The starting design is a 68-residue minibinder that sets an N-terminal loop and two helices against a glutathione peroxidase from Pythium. All structures and binding effects described here come from computation, and none has been measured.

Target sequence: MFIRHARRYMRLSQWGVRSFASRRYVGEMDGVLRFELIFPTRTTLSQKELLGRPVLVVNTASQCLSAPTQLRGLQTLYERFHPQGLQIVAVPSNEFDRKEPLDDDAELLAAYTTASSPAGTPVTFPIARKAQVLGANAHGFFARIATKYGRSVAPVWNFDKFLVDSYGDLTAVFPHDTEPLEPEVIEAIEEALADMPTPSSEDDSDDEYDSDDDEYDSDDEEDEDDEEEAEEQDRPRRR

Starting binder: MERHYINIREYERAQSKLERYFYGNPSPEEKERIARYVRKNYKRYKRIFQRLGLDFPEAEGFYRRVLR

The predicted pose of the binder on its target:
């Protein structure tokens, strides 16, 4: 059983950030939750920016048959949930049926952010530089997934959607044939938003030392669930 | 009820069971517990089990034997 209960974040000090030593938990995507963007231009979504909020990472292809419905749905999710903290990052990739052939950043950007976007309106969520998502030259985010979880979790087609929680842990993958507005996608996003640390009134770091009080949940429930029938609900809970 | 996405916590549990079954050295009792786990959970987590076939080539045959 994963112990993702807001443990210490050791690596934050490695990035020159010393503000909260009690935030020493280092999520699974540590070091690879960052994206160089073509939109907005000349910016990078850093790990520091992305930790503390849910991130939906999507490998996209603007010429894929699914692009109109998928991008429109992603745009609706962004408009709905970005004000609450959700970040969406599209990572264009040409690996699945060569549906993202443009190599020029300006042309690629225009394919997503103008009125001729497949969504029928300009995309307004961040668009990363085109990258590979499989193999030895994959973007670090996807390479980490393949290393930790194997091919079964890595991208298998255009518009696989990877939900990372506010602690940097991958929590769900919505397959390419799942529409962005499906109830189970929305519910997972709402759960991740609800688990965000509150800014100043939340003493999450001070509560790290009471994780042993929550151990009755981890030592009894987790072990029994591992040995017994699996639970039916897809409700990842953190205490 | 069938889930249409991959919850990572449930994926890791299933992956661990299959890894134990195919690449570990499980006792007969462990093999039966894993078979029972698959039998009870396959329908609910069908996408997870199907995806695991990409990393466990013998998984589909195993599922068919267990689900008979």
């Amino acid at each position: 059983m994963f112990i993702r209960h807001a443990r210490r974040y050791m690596r934050l000090s490695q990035w020159g950030v010393r503000s909260f030593a009690s935030r020493r938990y280092v999520g699974e995507m540590d070091g690879v939750l960052r994206f160089e963007l073509i939109f907005p231009t000349r910016t990078t979504l850093s790990q520091k920016e992305l930790l503390g909020r849910p991130v939906l990472v999507v490998n996209t292809a603007s010429q894929c048959l699914s692009a109109p419905t998928q991008l429109r749905g992603l745009q609706t999710l962004y408009e709905r949930f970005h004000p609450q903290g959700l970040q969406i990052v599209a990572v264009p990739s040409n690996e699945f049926d060569r549906k993202e052939p443009l190599d020029d950043d300006a042309e690629l950007l225009a394919a997503y952010t103008t009125a001729s976007s497949p969504a029928g309106t300009p995309v307004t969520f961040p668009i990363a530089r085109k990258a590979q998502v499989l193999g030895a030259n994959a973007h670090g985010f996807f390479a980490r997934i393949a290393t930790k979880y194997g091919r079964s979790v890595a991208p298998v087609w255009n518009f696989d959607k990877f939900l990372v929680d506010s602690y940097g842990d991958l929590t769900a993958v919505f397959p390419h044939d799942t529409e962005p507005l499906e109830p189970e996608v929305i519910e997972a996003i709402e759960e991740a938003l609800a688990d965000m640390p509150t800014p100043s009134s939340e003493d999450d770091s001070d509560d790290e030392y009471d994780s042993d009080d929550d151990e009755y949940d981890s030592d009894d429930e987790e072990d029994e669930d591992d040995e017994e029938e699996a639970e039916e609900q897809d409700r990842p809970r953190r205490r | 009820m069938e889930r249409h996405y991959i919850n990572i916590r449930e994926y890791e549990r299933a992956q661990s069971k299959l890894e134990r079954y195919f690449y570990g050295n499980p006792s007969p009792e462990e093999k039966e517990r894993i078979a029972r786990y698959v039998r009870k959970n396959y329908k609910r987590y069908k996408r997870i089990f199907q995806r695991l076939g990409l990393d466990f080539p013998e998984a589909e045959g195993f599922y068919r034997r267990v689900l008979r």

The binder's loop runs along a target strand, where binder Ile6 pairs backbones with target Val173 and binder Tyr5 lies against Ala172, Phe174 and Glu184. From the first helix, Ile8 pairs with target Thr171 and nestles among Tyr149, Val153 and Leu170, while Tyr11, Glu12 and Gln15 gather around target Tyr149. On the second helix, Arg51, Leu54 and Asp55 engage the target loop around Ser152. Binder Arg33, Arg47 and Arg51 form salt bridges to target Glu227, Asp177 and Asp160, respectively. Each round edits the parent, the best design so far, and is judged against it.

Round 1 applies p.Tyr5Gln + p.Glu10Leu + p.Arg44Asn + p.Arg51Val, and computed binding goes down sharply. No reliable pose emerges. Binder Glu10 and Arg44 have no stable contacts to lose, so suspicion falls on removing the Tyr5 ring from target Phe174 and the Arg51 polar bonds to Ser152 and Asp160. The starting design remains the parent.

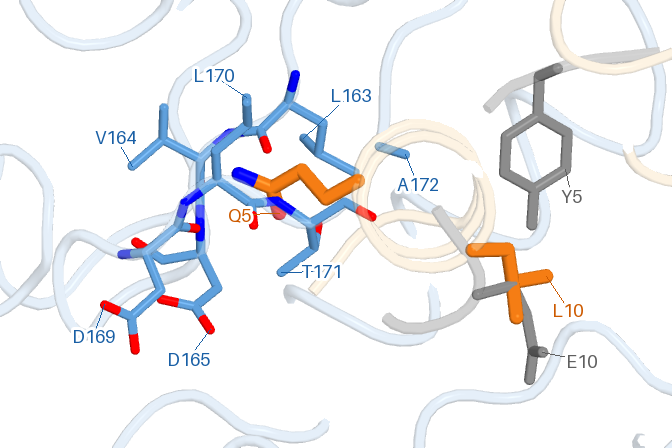
p.Tyr5Gln + p.Glu10Leu overlaid on the parent's pose near target Leu170, Thr171 and Ala172, with old side chains gray, new ones orange and target residues blue. Throughout, dashed lines are the polar contacts of just the one model drawn; the discussion ignores those that don't recur across predictions.

With p.Tyr11His in round 2, computed binding goes up. In the first helix, tyrosine hydrogen-bonds to the backbone of target Tyr149; histidine bonds to Ser152 instead and still touches Tyr149 and Val153. The smaller polar ring may fit better beside this loop, although the pose also moves and binder Arg51 loses its backbone bond to Ser152. His11 is carried forward.

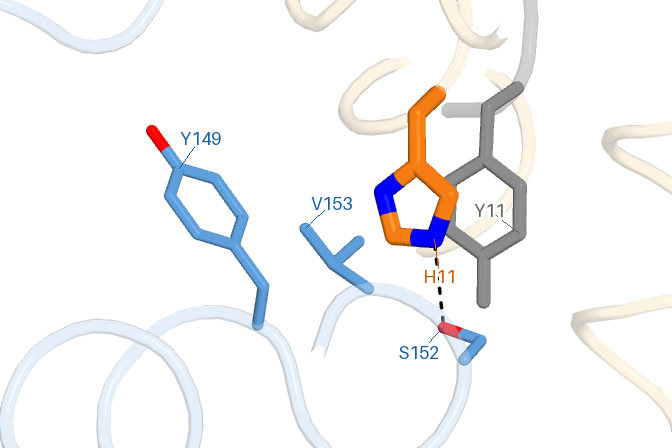
p.Tyr11His beside target Tyr149, Ser152 and Val153.

Round 3 combines p.Tyr5Met + p.Ile6Leu + p.Lys17Met + p.Leu54Ile, leaving computed binding about level. Met5 gives up target Ala172 but keeps Phe174 and adds a backbone bond to Glu184. Leu6 holds on to Val173 and reaches Pro175. Ile54 trades a backbone bond to Arg151 for contact with Ser152, and Met17 makes no lasting contact. These hydrophobic replacements seem tolerable as a set, but the parent stays.

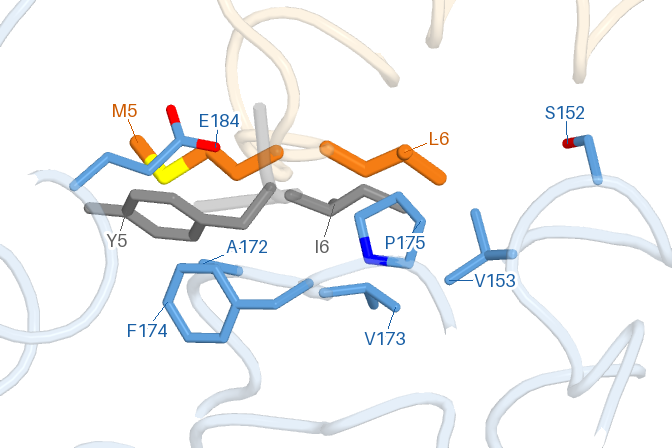
p.Tyr5Met + p.Ile6Leu near target Ala172, Val173, Phe174, Pro175 and Glu184.

Round 4 brings p.Ile8Leu + p.Glu12Ala + p.Arg36Ser. Computed binding goes down steeply, and the binder cannot be placed with confidence. Leucine branches differently from isoleucine and may fit poorly among target Tyr149, Val153 and Leu170, while alanine probably cannot cover Tyr149 as Glu12 does. Binder Arg36 has no regular partner. The causes cannot be separated, and the set is dropped.

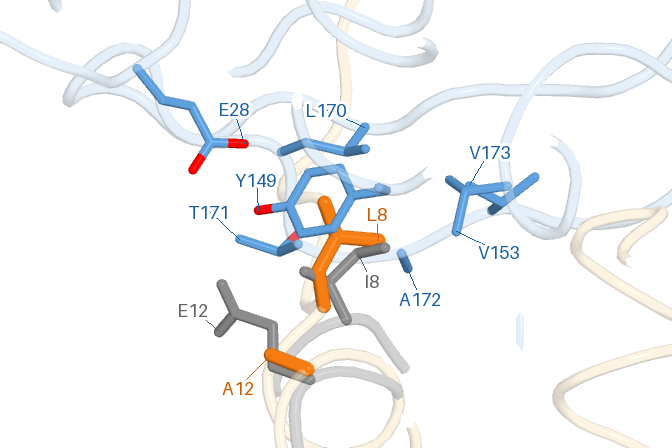
p.Ile8Leu + p.Glu12Ala overlaid on the parent's pose, with target Tyr149, Val153, Leu170 and Thr171.

Round 5 tests p.Ile6Val alone, and computed binding goes down. The backbone pairing with target Val173 survives, but the side-chain contact with it disappears. Valine is one carbon shorter than isoleucine or leucine, both of which touch Val173, so reach probably matters in this part of the binder loop. Ile6 stays.

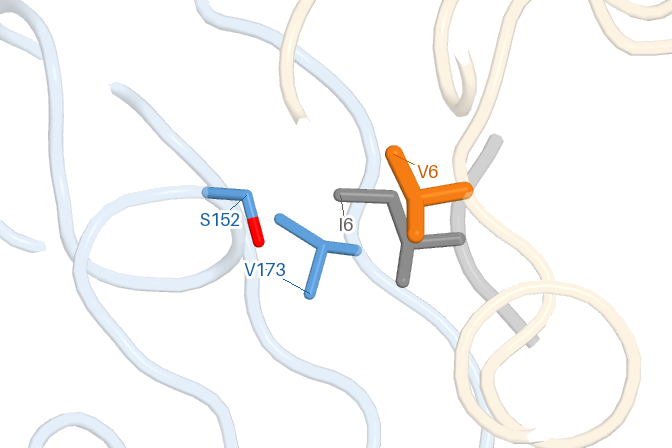
p.Ile6Val with target Ser152 and Val173.

After p.His4Tyr + p.Lys43Thr + p.Leu52Thr + p.Asp55Asn in round 6, computed binding goes down by a large margin. Tyr4 gains backbone bonds to target Thr178 and Glu184, and position 43 stays out of contact. Thr52, however, only grazes Ser152, where leucine sits snugly. Asn55 still hydrogen-bonds to the target loop but no longer lies against Gly150 and Arg151, and binder Gln15 and Leu54 lose their bonds to Tyr149 and Arg151. A looser hold on this loop is a plausible cause. Nothing is kept.

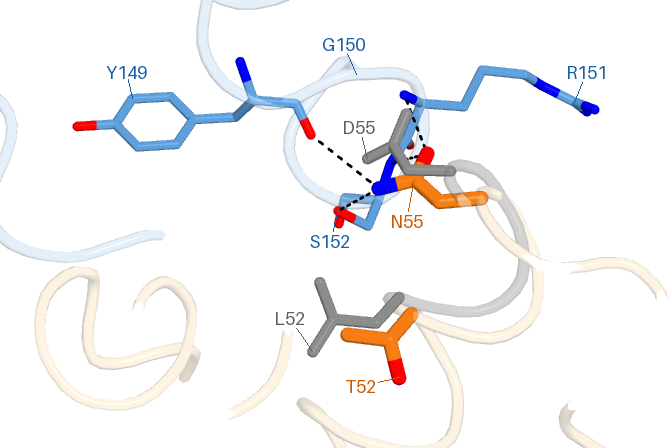
p.Leu52Thr + p.Asp55Asn beside target Tyr149, Gly150, Arg151 and Ser152.

Round 7 makes p.Lys17Tyr, with essentially no change in computed binding. On the first helix, lysine merely brushes target Glu221 and tyrosine finds no steady partner, so little appears to be at stake. The parent is retained.

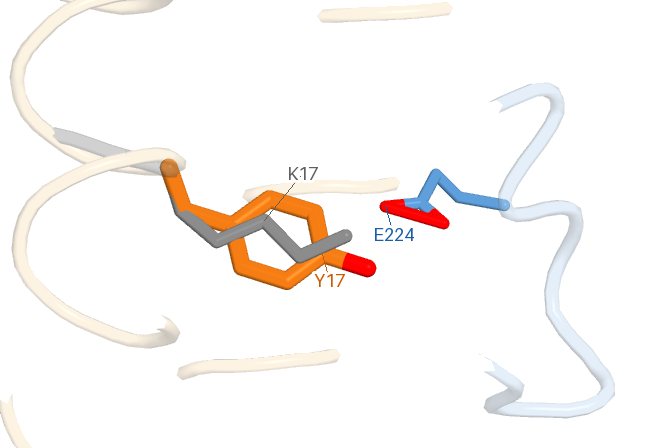
p.Lys17Tyr near target Glu224, with the old binder overlaid on the new pose.

For p.Arg13Lys in round 8, computed binding holds steady. The edit preserves the positive charge at a first-helix position where neither side chain engages the target consistently. It is not adopted.

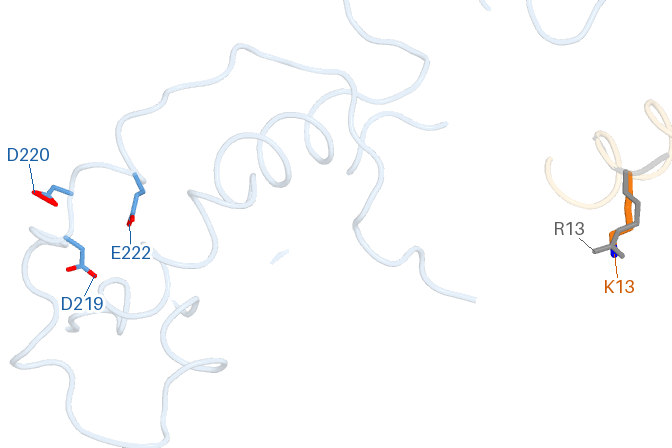
p.Arg13Lys with target Asp219, Asp220 and Glu222.

In round 9, p.Ile6Val + p.Lys43Glu + p.Arg51Glu makes computed binding go down heavily, leaving no trustworthy pose. Val6 is already known to be unfavorable, and binder Lys43 has no contact to lose. Glu51 puts a negative charge where arginine pairs with target Asp160, which may deepen the loss. The parent stands.

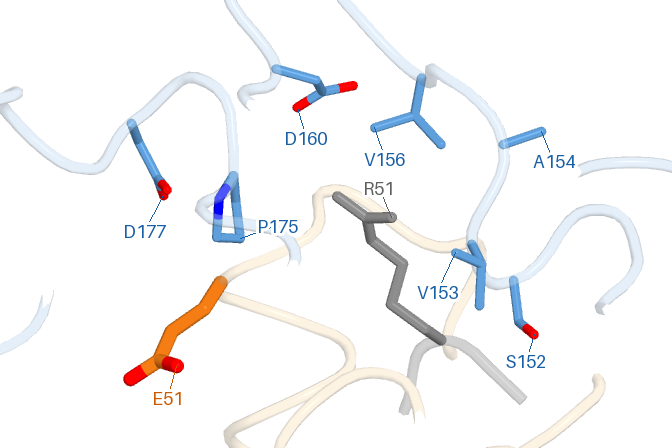
p.Arg51Glu overlaid on the parent's pose near target Ser152, Val156 and Asp160.

Round 10 introduces p.Arg3Leu + p.Arg13Lys + p.Lys40Arg + p.Gly53Val, and computed binding goes up. On the second helix, Lys40 touches target Glu227, whereas Arg40 rests against Asp223 and forms a salt bridge with Asp225, a natural match for the target's acidic tail. Leu3 skims Glu184, and Lys13 and Val53 have no steady contacts. The pose moves, costing binder Gln15 its bond to Tyr149. No edit can be credited alone, and all four enter the parent.

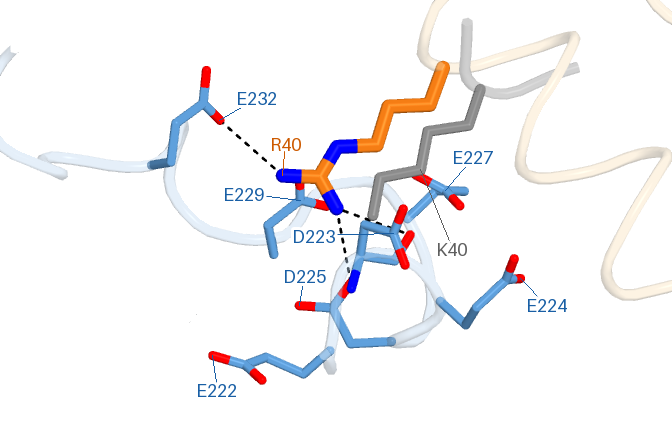
p.Lys40Arg near target Asp223, Asp225 and Glu227.

Round 11 tries p.Ile6Lys + p.Arg9Ile + p.Arg40Met. Here computed binding goes down a long way, with no dependable placement. Lysine brings a charge to the hydrophobic contact with target Val173, and methionine cannot form a salt bridge with Asp225. Binder Arg9 has no stable contact. Given the earlier sensitivity of position 6, Lys6 is a reasonable suspect. The edits are discarded.

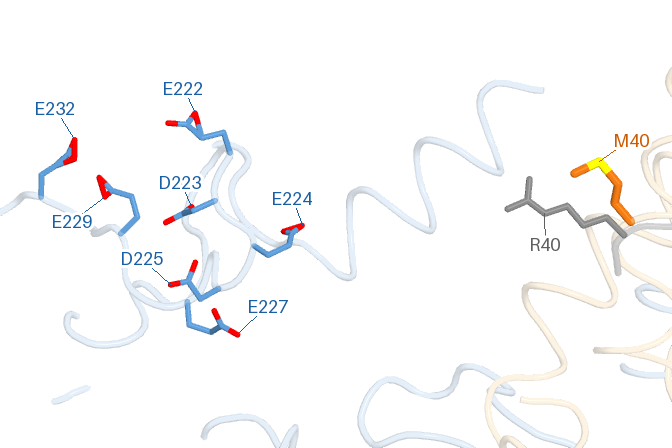
p.Arg40Met with target Asp223, Asp225 and Glu227.

Computed binding stays roughly the same with p.Ser16Gly in round 12. Neither residue at this first-helix position contacts the target steadily. The pose shifts and the salt bridge from binder Arg40 to target Asp225 disappears, suggesting that it contributes little. The parent keeps Ser16.

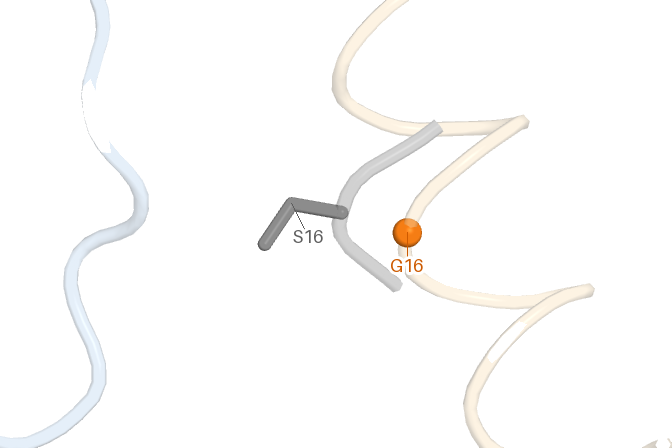
p.Ser16Gly, with no target residue near enough to be drawn.

Round 13 repeats p.Lys17Tyr on the current parent, and computed binding hardly moves. Both side chains lack a lasting target contact, which fits a position outside the interface. Lys17 remains.

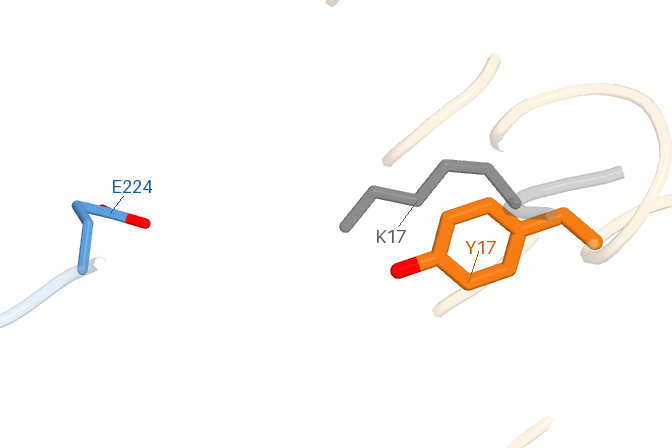
p.Lys17Tyr near target Glu224.

Round 14 isolates p.Arg51Glu, and computed binding goes down sharply. Arginine reaches from the second helix to bond with the backbone of target Ser152, lie against Val156 and pair with Asp160. Glutamate retains only a touch on Ser152, and binder Arg40 also loses its salt bridge. The shorter, acidic side chain cannot donate the hydrogen bond and is probably repelled by Asp160. Arg51 stays.

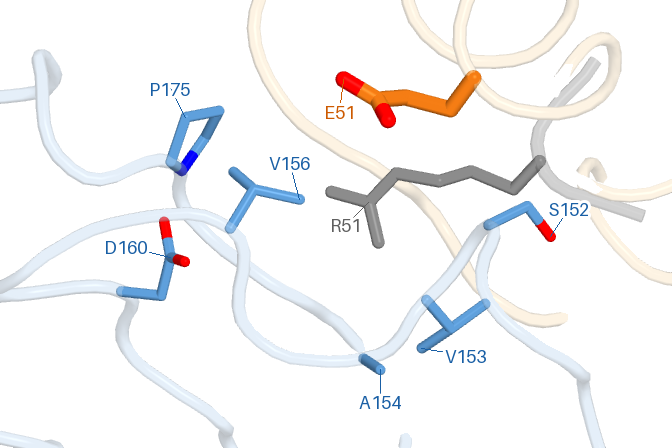
p.Arg51Glu beside target Ser152, Val156 and Asp160.

Under p.Gln15Lys + p.Lys17Tyr + p.Arg47Tyr in round 15, computed binding goes up. Gln15 scarcely reaches target Tyr149, but Lys15 hydrogen-bonds to the backbones of Lys148 and Tyr149, where an amine suits the carbonyls at a helix end. Tyr47 keeps arginine's contact with Pro175 without the salt bridge to Asp177. Elsewhere, binder Leu54 gains contact with Ser152, Ile8 loses Ala172 and Arg40 loses Asp225. Because Tyr17 alone is neutral and still makes no contact, the gain probably involves Lys15, Tyr47 or both. All three are carried forward.

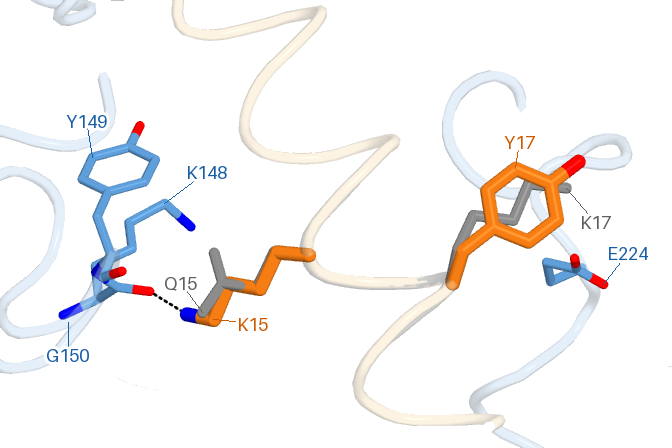
p.Gln15Lys + p.Lys17Tyr with target Lys148, Tyr149, Gly150 and Glu224, the old binder overlaid on the new pose.

Round 16 applies p.His11Arg + p.Tyr17Phe + p.Asp55Tyr, and computed binding goes down substantially. Arg11 keeps histidine's contacts and adds a bond to the target Tyr149 backbone, while Phe17 stays clear. Tyr55 still bonds to the loop backbone but loses aspartate's close fit against Gly150 and Arg151 and its other bond to Ser152. Binder Lys15 loses its bond to Tyr149, and Arg51 leaves Ala154 and Val156 for Arg151. The bulkier residues may be pushing their neighbors out of place. The parent is unchanged.

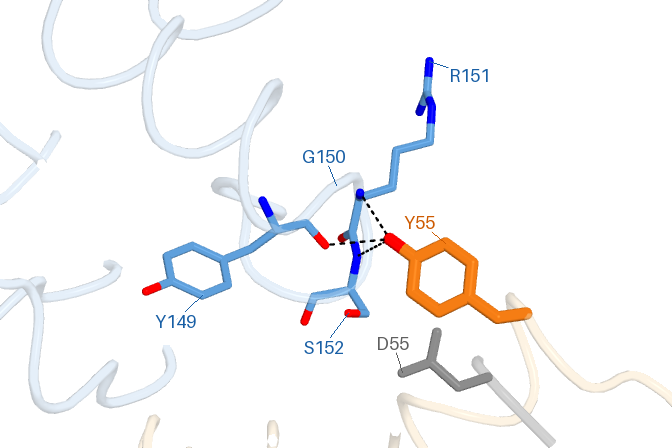
p.Asp55Tyr beside target Tyr149, Gly150, Arg151 and Ser152.

Round 17 makes p.Ile6Thr + p.Ile8Phe + p.Arg51His + p.Leu52Met; computed binding goes down steeply and no credible pose is found. Threonine offers less hydrophobic surface to target Val173, phenylalanine may crowd the site by Tyr149 and Leu170, and histidine lacks arginine's reach toward Ala154 and Val156. Methionine also replaces the leucine against Ser152. Any of these could contribute, and none is kept.

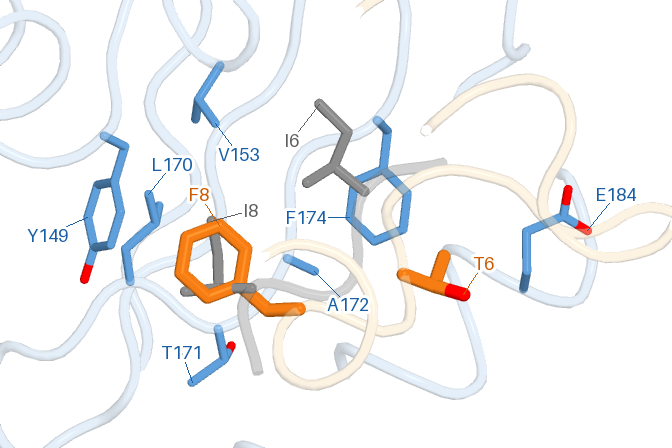
p.Ile6Thr + p.Ile8Phe overlaid on the parent's pose near target Tyr149, Val153, Leu170 and Thr171.

The best design overall comes from round 15 and carries p.Arg3Leu + p.Tyr11His + p.Arg13Lys + p.Gln15Lys + p.Lys17Tyr + p.Lys40Arg + p.Arg47Tyr + p.Gly53Val. Its computed binding is far above that of the start, and its interface is predicted with confidence.

Final binder: MELHYINIREHEKAKSYLERYFYGNPSPEEKERIARYVRRNYKRYKYIFQRLVLDFPEAEGFYRRVLR

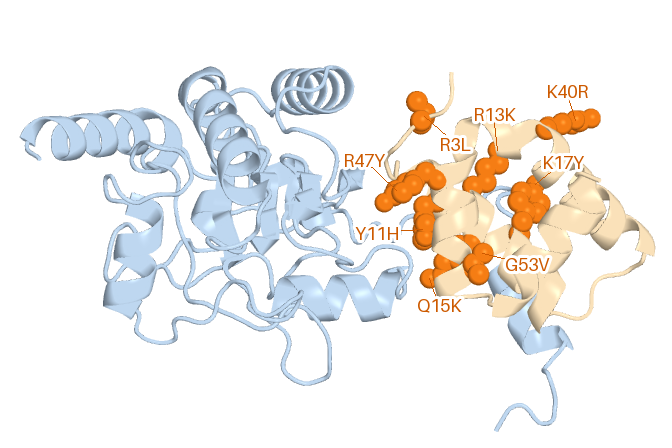
The whole final complex, with the target pale blue, the binder pale orange and side chains that differ from the start as orange spheres.

The predictions favor a binder that holds both the target strand from Thr171 to Phe174 and the helix end and loop from Lys148 to Val156. Along the strand, they favor backbone pairing from binder positions 6 and 8, an isoleucine-sized hydrophobic side chain at 6, isoleucine at 8 and a large hydrophobic residue at 5. At the target loop, they favor binder His11 bonded to Ser152 and a long, positive hydrogen-bond donor, arginine, at 51. Single edits support the choices at 6, 11 and 51. The others rest on contacts and combined edits, as do Lys15 at the helix end, Tyr47 against target Pro175, and Leu52 and a compact, acidic Asp55 beside Ser152.

The changes to avoid, by these predictions, are shortening position 6 and making 51 acidic. Polar residues at 6 and replacements at 8 or 55 also look risky, though they are seen only in combination. Binder positions 13, 16 and 17 appear indifferent to the edits tried, and salt bridges to the target's acidic tail come and go without tracking computed binding.